Interviewer: The target is an antibiotic biosynthesis monooxygenase from Alphaproteobacteria: MTLKIIVMIETKPGQRAACVEALKRLFDRLSVNPDSLNTKVLLGVDDTGVALVEEWNMTPDAFGRFMANDPAYATFEIEAGAMIAARHVLLSAGEPTWQHQG

The starting nanobody, numbered sequentially along its chain, is: DVQLVESGGGLVQPGGSLRLSCAASGDFFITMAMGWYRQAPGKQRELVATIFGSGATGYADSVKGRFTISRDNAKNTVYLQMNSLRPEDTAVYYCNAFILSPSGRMNDYWGQGTLVTVSS

Predicted complex (target, then binder):
């Protein structure tokens, strides 16, 4: 089952570039895990927004336990936690309810 | 829903110690991280200490060597041992937890705050 994860990050003013570099380092560390299938880091049209679109070969339960215990996420928080004003994460498990292929 | 209840704040003399505790309760699935932030009058809320399920910790530079965060996973409780307290540590201390809920969302949750006053 492919887990889809949507992350919305609002950085503090002037901190977005550094936060993105920390995110790249995070996903470099995570990419050795074969269950990490796909990650995209997107910039908002504003100056502080960052979005992540991730795909994992895990259940939501397995991902939550992985994230809670893998040191790569703790390293990210130490590097970038002070740069983040707000964050929200949505886990979506299952096939798309609707999809257009153009 | 999730509730965080802090305790342990109070008035202490400079050089003294306090131990804060925060218990998480409610409808949650996995606690990713727990920690403490503080807000002094006229200042922005700042991170003090955080602890992850891995045991990894992070501290603000201003508290390193004086404060220690620890966690009791069985009780979903986090502790902040504050030693060698200074007047500049005076603030409202807020417990924070980053939690995956059964709904498949991860959110930050915040306690109501506990006041720490360091004054002679």
């Amino acid at each position: 089952m492919t887990l889809k994860i949507i992350v919305m990050i609002e950085t503090k003013p002037g901190q977005r570039a550094a936060c993105v570099e920390a995110l790249k380092r995070l996903f470099d560390r995570l990419s050795v895990n074969p269950d990490s299938l796909n990650t995209k880091v997107l910039l908002g049209v504003d100056d502080t927004g960052v979005a992540l679109v991730e795909e994992w070969n895990m259940t939501p339960d397995a991902f939550g336990r992985f994230m809670a215990n893998d040191p790569a996420y703790a390293t990210f928080e130490i590097e970038a936690g002070a740069m983040i004003a707000a964050r929200h994460v949505l886990l979506s498990a299952g096939e798309p309810t609707w999809q257009h292929q153009g | 829903d999730v509730q965080l209840v802090e305790s342990g704040g109070g008035l202490v003399q400079p050089g003294g110690s306090l131990r804060l505790s925060c218990a998480a309760s409610g409808d949650f699935f996995i606690t990713m991280a727990m920690g403490w932030y503080r807000q002094a009058p006229g200042k922005q809320r700042e991170l003090v200490a955080t602890i992850f399920g891995s045991g990894a910790t992070g501290y603000a530079d201003s508290v390193k060597g004086r404060f220690t965060i620890s966690r009791d996973n069985a009780k979903n409780t986090v502790y902040l041992q504050m030693n060698s307290l200074r007047p500049e540590d005076t603030a409202v201390y807020y417990c924070n937890a980053f939690i995956l809920s059964p709904s498949g969302r991860m959110n930050d949750y915040w306690g109501q705050g506990t006041l720490v006053t360091v004054s002679s």

Designer: All structures and binding outcomes here are predictions, with no measurements behind them.

Interviewer: The first trial is F29Y+G104Y. The binder's Phe29, in CDR1, rests against target Asp61, and its Gly104, in CDR3, has a backbone hydrogen bond with target Leu91. Would binding suffer?

Designer: No, predicted binding improves greatly, making this the incumbent. Tyr29 hydrogen-bonds to the target's Asp61 and Arg65, while Tyr104 lies against Pro60 and Asp61 and also hydrogen-bonds to Asp61. Rings tipped with hydroxyls plausibly suit this polar stretch of helix, outweighing lost backbone bonds to target Val89 and Leu91. Neither mutation can take sole credit.

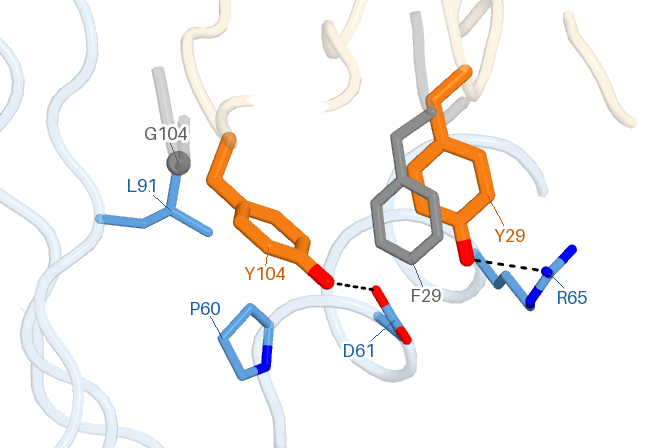
F29Y+G104Y beside Pro60, Asp61, Arg65 and Leu91, with old side chains gray, new ones orange and target residues blue. Dashes in these pictures mark polar contacts in a single prediction; the discussion ignores those that don't recur across predictions.

Interviewer: In G53K+M106A, CDR2's Gly53 starts with a backbone bond to target Ala68, and CDR3's Met106 nestles among target Phe63, Met67, Val89 and Leu91. What happens to the bound state?

Designer: It is strongly destabilised in the model. Lys53 touches Ala68 without the backbone bond, and Ala106 reaches only Val89. Removing a long side chain from that hydrophobic patch is the likelier cause.

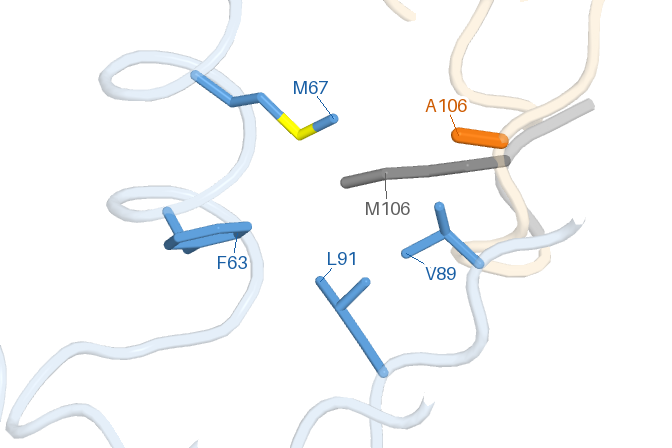
M106A with target Phe63, Met67, Val89 and Leu91.

Interviewer: Take A33R+F52L. CDR1's Ala33 has no lasting contact, and CDR2's Phe52 lies on target Ala74 and Glu77. Does this reduce affinity?

Designer: No, it raises predicted affinity, and the pair joins the incumbent. Arg33 forms a salt bridge with target Glu77, despite the like charge of target Arg87 nearby. Leu52 settles against the target's Ala68, Tyr73 and Ala74, and framework Tyr37 gains contact with target Gly81 and Ala82. The smaller leucine may leave room for arginine to reach the acid.

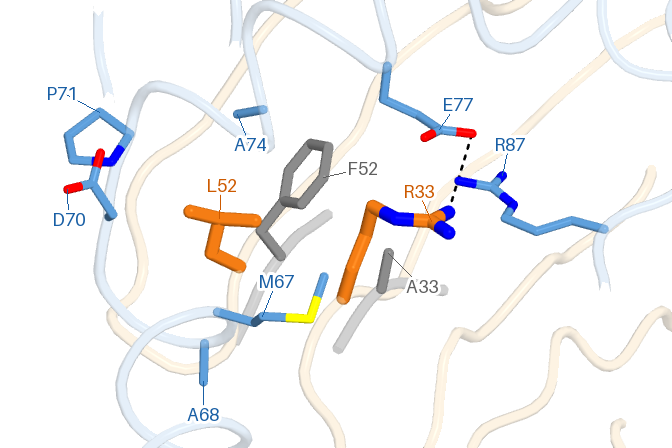
A33R+F52L near target Ala68, Ala74, Glu77 and Arg87.

Interviewer: With G58E+Y104T, CDR2's Gly58 only grazes target Ile78, while Tyr104 engages target Pro60 and Asp61. Does the swap cost us anything?

Designer: Yes, a great deal of predicted binding. No reliable complex emerges, so contacts cannot explain it. Threonine may be too short to replace the ring, and glutamate may sit badly beside hydrophobic Ile78.

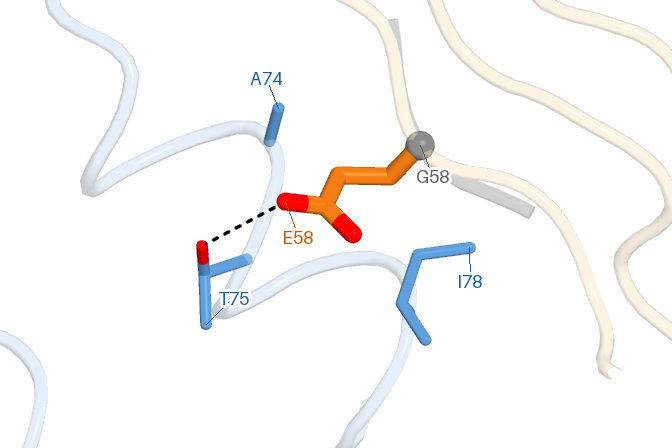
G58E near target Ala74, Thr75 and Ile78.

Interviewer: Gly53 has its backbone bond to target Ala68, and CDR3's Phe98 touches target Met67. Where does G53P+F98W stand against the incumbent?

Designer: Far behind in predicted binding, with the nanobody's placement uncertain. Proline restricts the backbone and lacks an amide hydrogen, while tryptophan adds bulk. Either could disturb the fit.

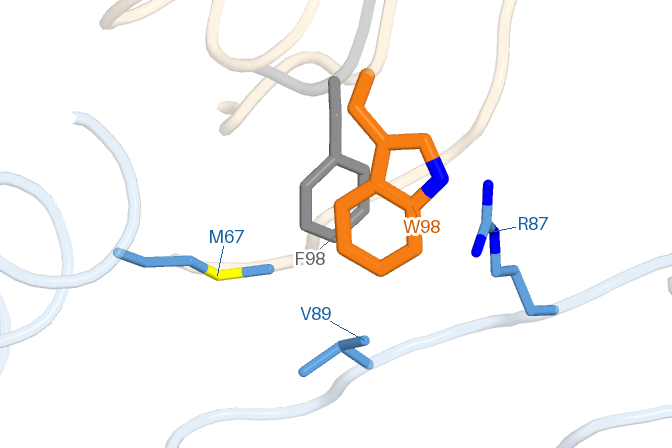
F98W with target Met67, Arg87 and Val89.

Interviewer: Leu52 sits against target Ala68, Tyr73 and Ala74, and CDR3's Asp108 forms a salt bridge with target Arg87. Would binding suffer under L52Y+D108Y?

Designer: Yes, severely, by prediction. Tyr52 keeps those neighbours and adds hydrogen bonds to the target backbone, and Tyr108 hydrogen-bonds to Arg87. But the salt bridge goes, and binder Tyr37 leaves target Gly81 and Ala82. The new bonds apparently cannot repay the lost charge pairing or the altered fit.

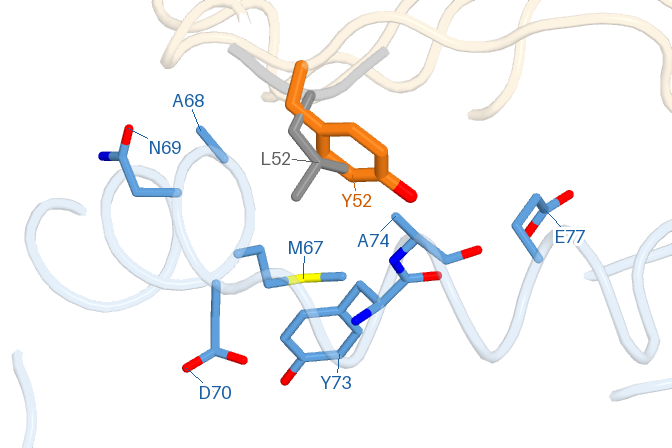
L52Y among target Ala68, Tyr73, Ala74 and Glu77.

Interviewer: Next is I30K+L52V. CDR1's Ile30 leans on target Gly64 and Arg65, and Leu52 on target Ala68, Tyr73 and Ala74. How does the bound state respond?

Designer: The modelled complex is much less stable. Lys30 hardly reaches the helix, and its charge may be unwelcome near Arg65. Val52 touches target Asn69 and Ala74 but loses Ala68 and Tyr73, while binder Ser54 gives up its backbone bond to Ala68. Valine may be too short here.

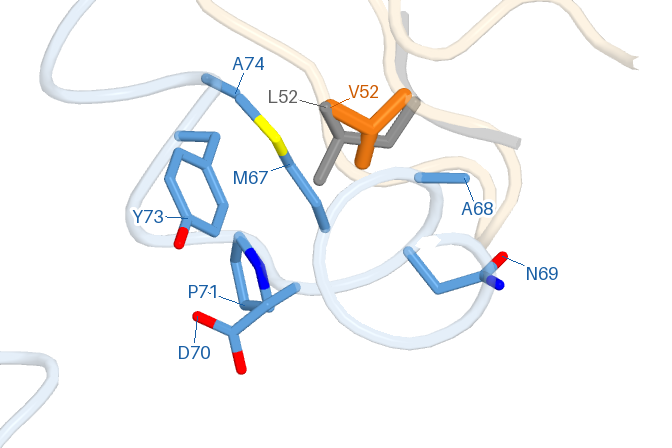
L52V near target Ala68, Asn69, Tyr73 and Ala74.

Interviewer: In G53K+A56T, Gly53 is backbone-bonded to target Ala68, and CDR2's Ala56 has no regular partner. Does affinity fall?

Designer: No, computed affinity rises, and this becomes the incumbent. Lys53 keeps the backbone bond and also rests on Ala68, while Thr56 reaches target Pro71. That modest extra packing probably helps, although binder Tyr29 loses its hydrogen bond to target Asp61. Since Lys53 can be accommodated, M106A looks more suspect in the earlier pairing.

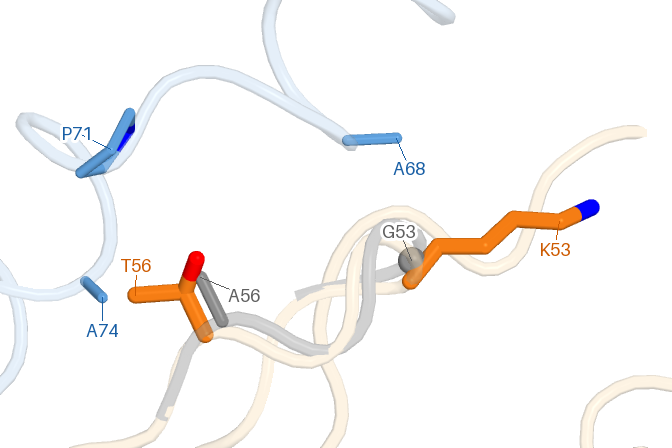
G53K+A56T with target Ala68, Pro71 and Ala74.

Interviewer: Ile30 now touches target Gly64, and Leu52 touches target Ala68 and Ala74. Is there a cost to I30Y+L52V?

Designer: Yes, a large predicted loss. Tyr30 merely brushes target Arg65, Val52 keeps only Ala74, and framework Tyr37 and Leu47 let go of target Glu77. Valine again seems to underfill its site, though both valine trials also sacrifice Ile30.

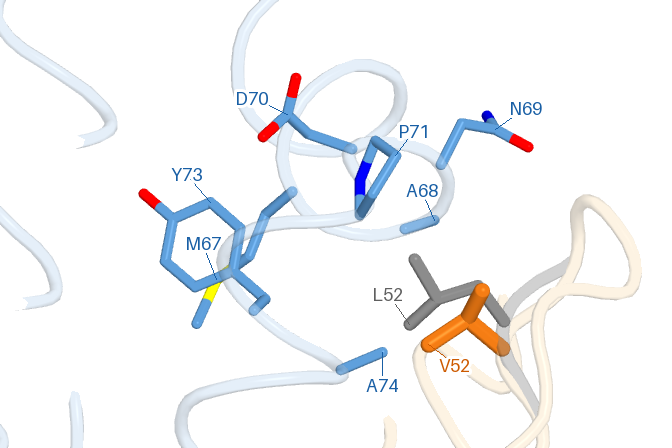
L52V beside target Ala68, Pro71 and Ala74.

Interviewer: Tyr29 rests on target Asp61, and Thr56 on target Pro71. How does Y29W+T56W compare with the incumbent?

Designer: It falls behind in predicted binding. Trp29 hydrogen-bonds to Asp61, and Trp56 spreads across the target's Pro71, Ala74 and Ile78. However, binder Met32 loses target Ala68, and Tyr37 loses target Glu77 and Gly81. The big rings may gain local contact by displacing the rest of the interface.

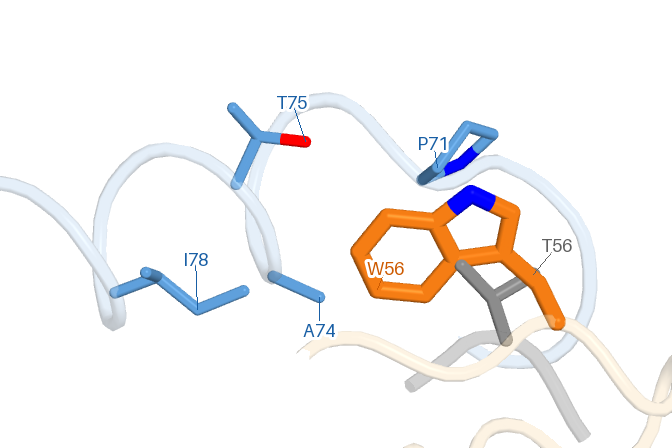
T56W with target Pro71, Ala74 and Ile78.

Interviewer: CDR2's Ser54 has a backbone bond to target Ala68 and touches Asn69, while Gly58 skims target Ile78. If S54F+G58F were made, would binding suffer?

Designer: Yes, it is predicted to suffer badly, and no dependable binding arrangement appears. Putting rings in place of such small residues may crowd CDR2, but there are no contacts to confirm that.

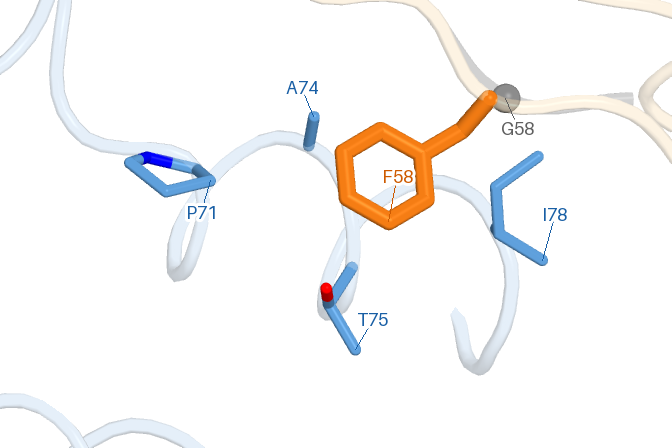
G58F near target Pro71, Ala74 and Ile78.

Interviewer: Consider Y29L+R33K, where Tyr29 contacts target Asp61 and Arg33 pairs with target Glu77. What is the impact on the bound state?

Designer: It is greatly destabilised, according to the prediction. Lys33 preserves the salt bridge, but Leu29 has no stable contact, and binder Tyr37 loses target Ala82. Leucine probably offers Asp61 little, although lysine may also be an imperfect substitute for arginine.

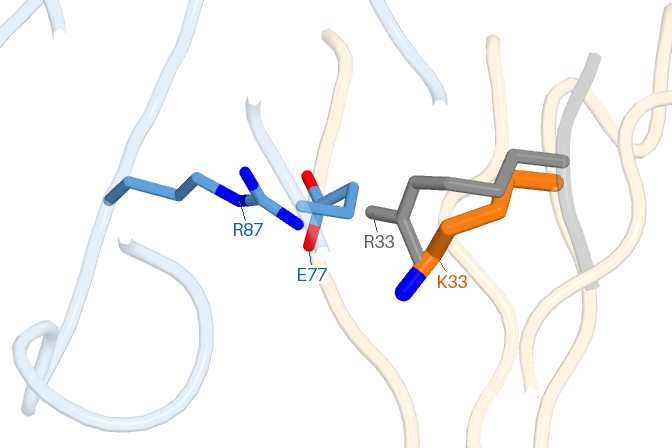
R33K with target Glu77 and Arg87.

Interviewer: G58Q+D108T replaces the glycine just within reach of target Ile78 and the aspartate paired with target Arg87. Does that reduce affinity?

Designer: Yes, expected affinity drops sharply, and the model cannot place the binder with confidence. Threonine cannot supply the negative charge, and glutamine may need more room than position 58 offers.

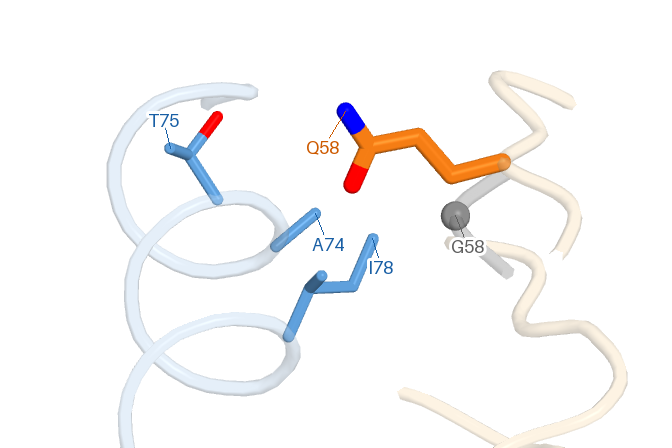
G58Q beside target Ala74, Thr75 and Ile78.

Interviewer: CDR1's Met32 lies across target Gly64, Met67 and Ala68, and Asp108 pairs with target Arg87. Does M32F+D108Y cost any binding?

Designer: Yes, the predicted loss is heavy, with no trustworthy structure to inspect. Asp108's charge is gone again, and a rigid ring may follow the helix less well than flexible methionine.

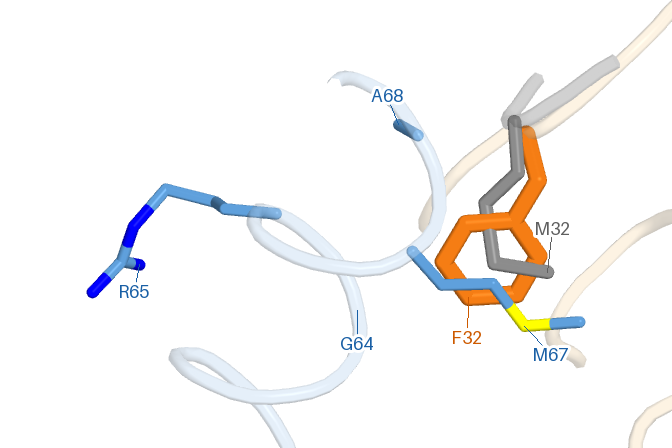
M32F with target Gly64, Arg65, Met67 and Ala68.

Interviewer: Tyr29 sits on target Asp61, and Gly58 scarcely meets target Ile78. Where does Y29R+G58F stand?

Designer: Far behind the incumbent in computed binding. Arg29 makes a salt bridge with Asp61, and Phe58 covers the target's Pro71, Ala74 and Ile78. Yet the binder's Leu47 and Thr50 lose target Glu77, and Leu52 loses target Ala68. Bulk at 58 may wedge the surfaces apart, which would fit the other substitutions there.

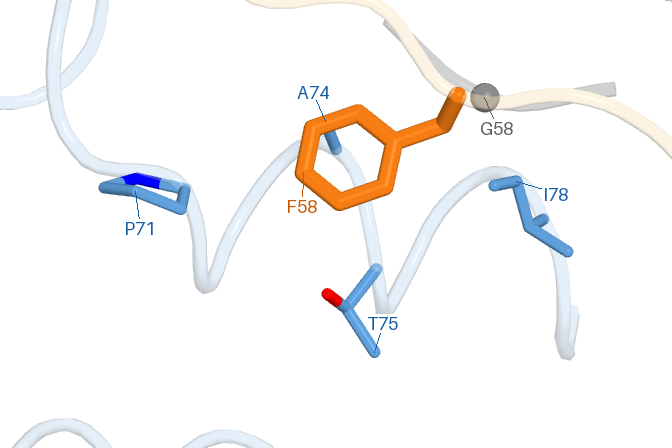
G58F against target Pro71, Ala74, Thr75 and Ile78.

Interviewer: CDR2's Tyr59 makes glancing contact with target Ile78, while Tyr104 touches target Pro60 and hydrogen-bonds to Asp61. Would Y59W+Y104K make binding suffer?

Designer: No, predicted binding holds about steady, and the incumbent stays. Trp59 remains peripheral, and Lys104 forms a salt bridge with Asp61. Charge pairing plausibly compensates for the ring, something the earlier threonine could not offer.

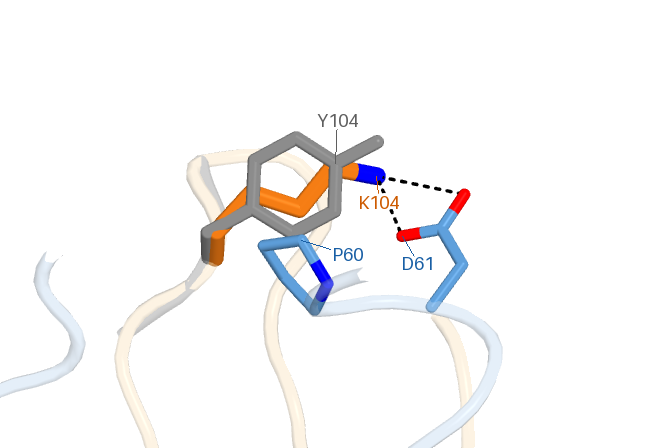
Y104K with target Pro60 and Asp61.

Interviewer: In S54L+Y59V, Ser54 starts backbone-bonded to target Ala68 and touching Asn69, with Tyr59 at the fringe of target Ile78. How does the bound state fare?

Designer: It is far less stable in the prediction. Leu54 touches Asn69 but loses the backbone bond, while Val59 stays marginal. As with phenylalanine, a bulky hydrophobe at 54 may distort the turn, though Y59V could contribute.

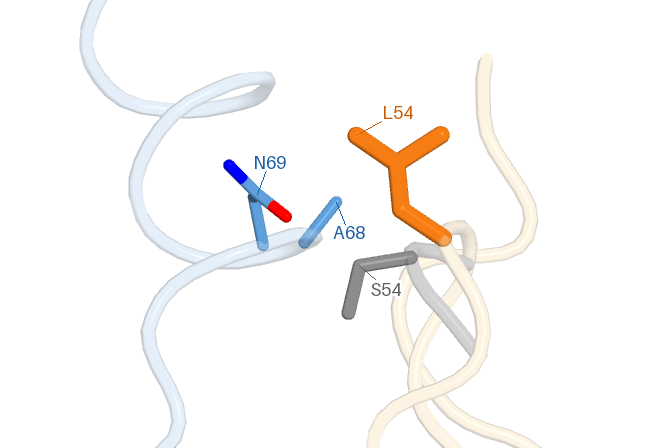
S54L beside target Ala68 and Asn69.

Interviewer: Which design is best overall?

Designer: The one carrying F29Y+A33R+F52L+G53K+A56T+G104Y. It is predicted to bind far better than the start, with a confidently modelled interface: DVQLVESGGGLVQPGGSLRLSCAASGDFYITMRMGWYRQAPGKQRELVATILKSGTTGYADSVKGRFTISRDNAKNTVYLQMNSLRPEDTAVYYCNAFILSPSYRMNDYWGQGTLVTVSS

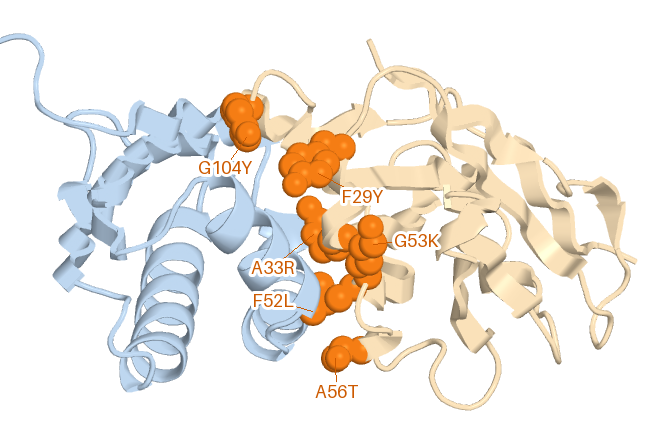
The final complex, with the target pale blue, the binder pale orange and side chains differing from the start as orange spheres.

Interviewer: What does this target want from a binder?

Designer: The predictions favor matching its charged residues: arginine at binder position 33 for Glu77, aspartate at 108 for Arg87, and tyrosines at 29 and 104 around Asp61, with lysine a plausible alternative at 104.

They also favor close hydrophobic packing. Met106 fills the target's Phe63, Met67, Val89 and Leu91 patch, while the binder's Ile30, Met32 and Phe98 follow the helix from Gly64 to Ala68. CDR2 does best with leucine at 52, backbone bonds from Lys53 and Ser54 to target Ala68, and a modest threonine at 56. Framework Tyr37 and Leu47 support the contact around target Glu77.

Avoid shortening Met106 or Leu52, neutralising Asp108, putting proline at 53, or adding bulk at 54, 56 and 58. Because mutations come in pairs, these individual preferences remain inferences. Several variants gain attractive contacts yet lose predicted binding, so judge each new contact by what it displaces elsewhere.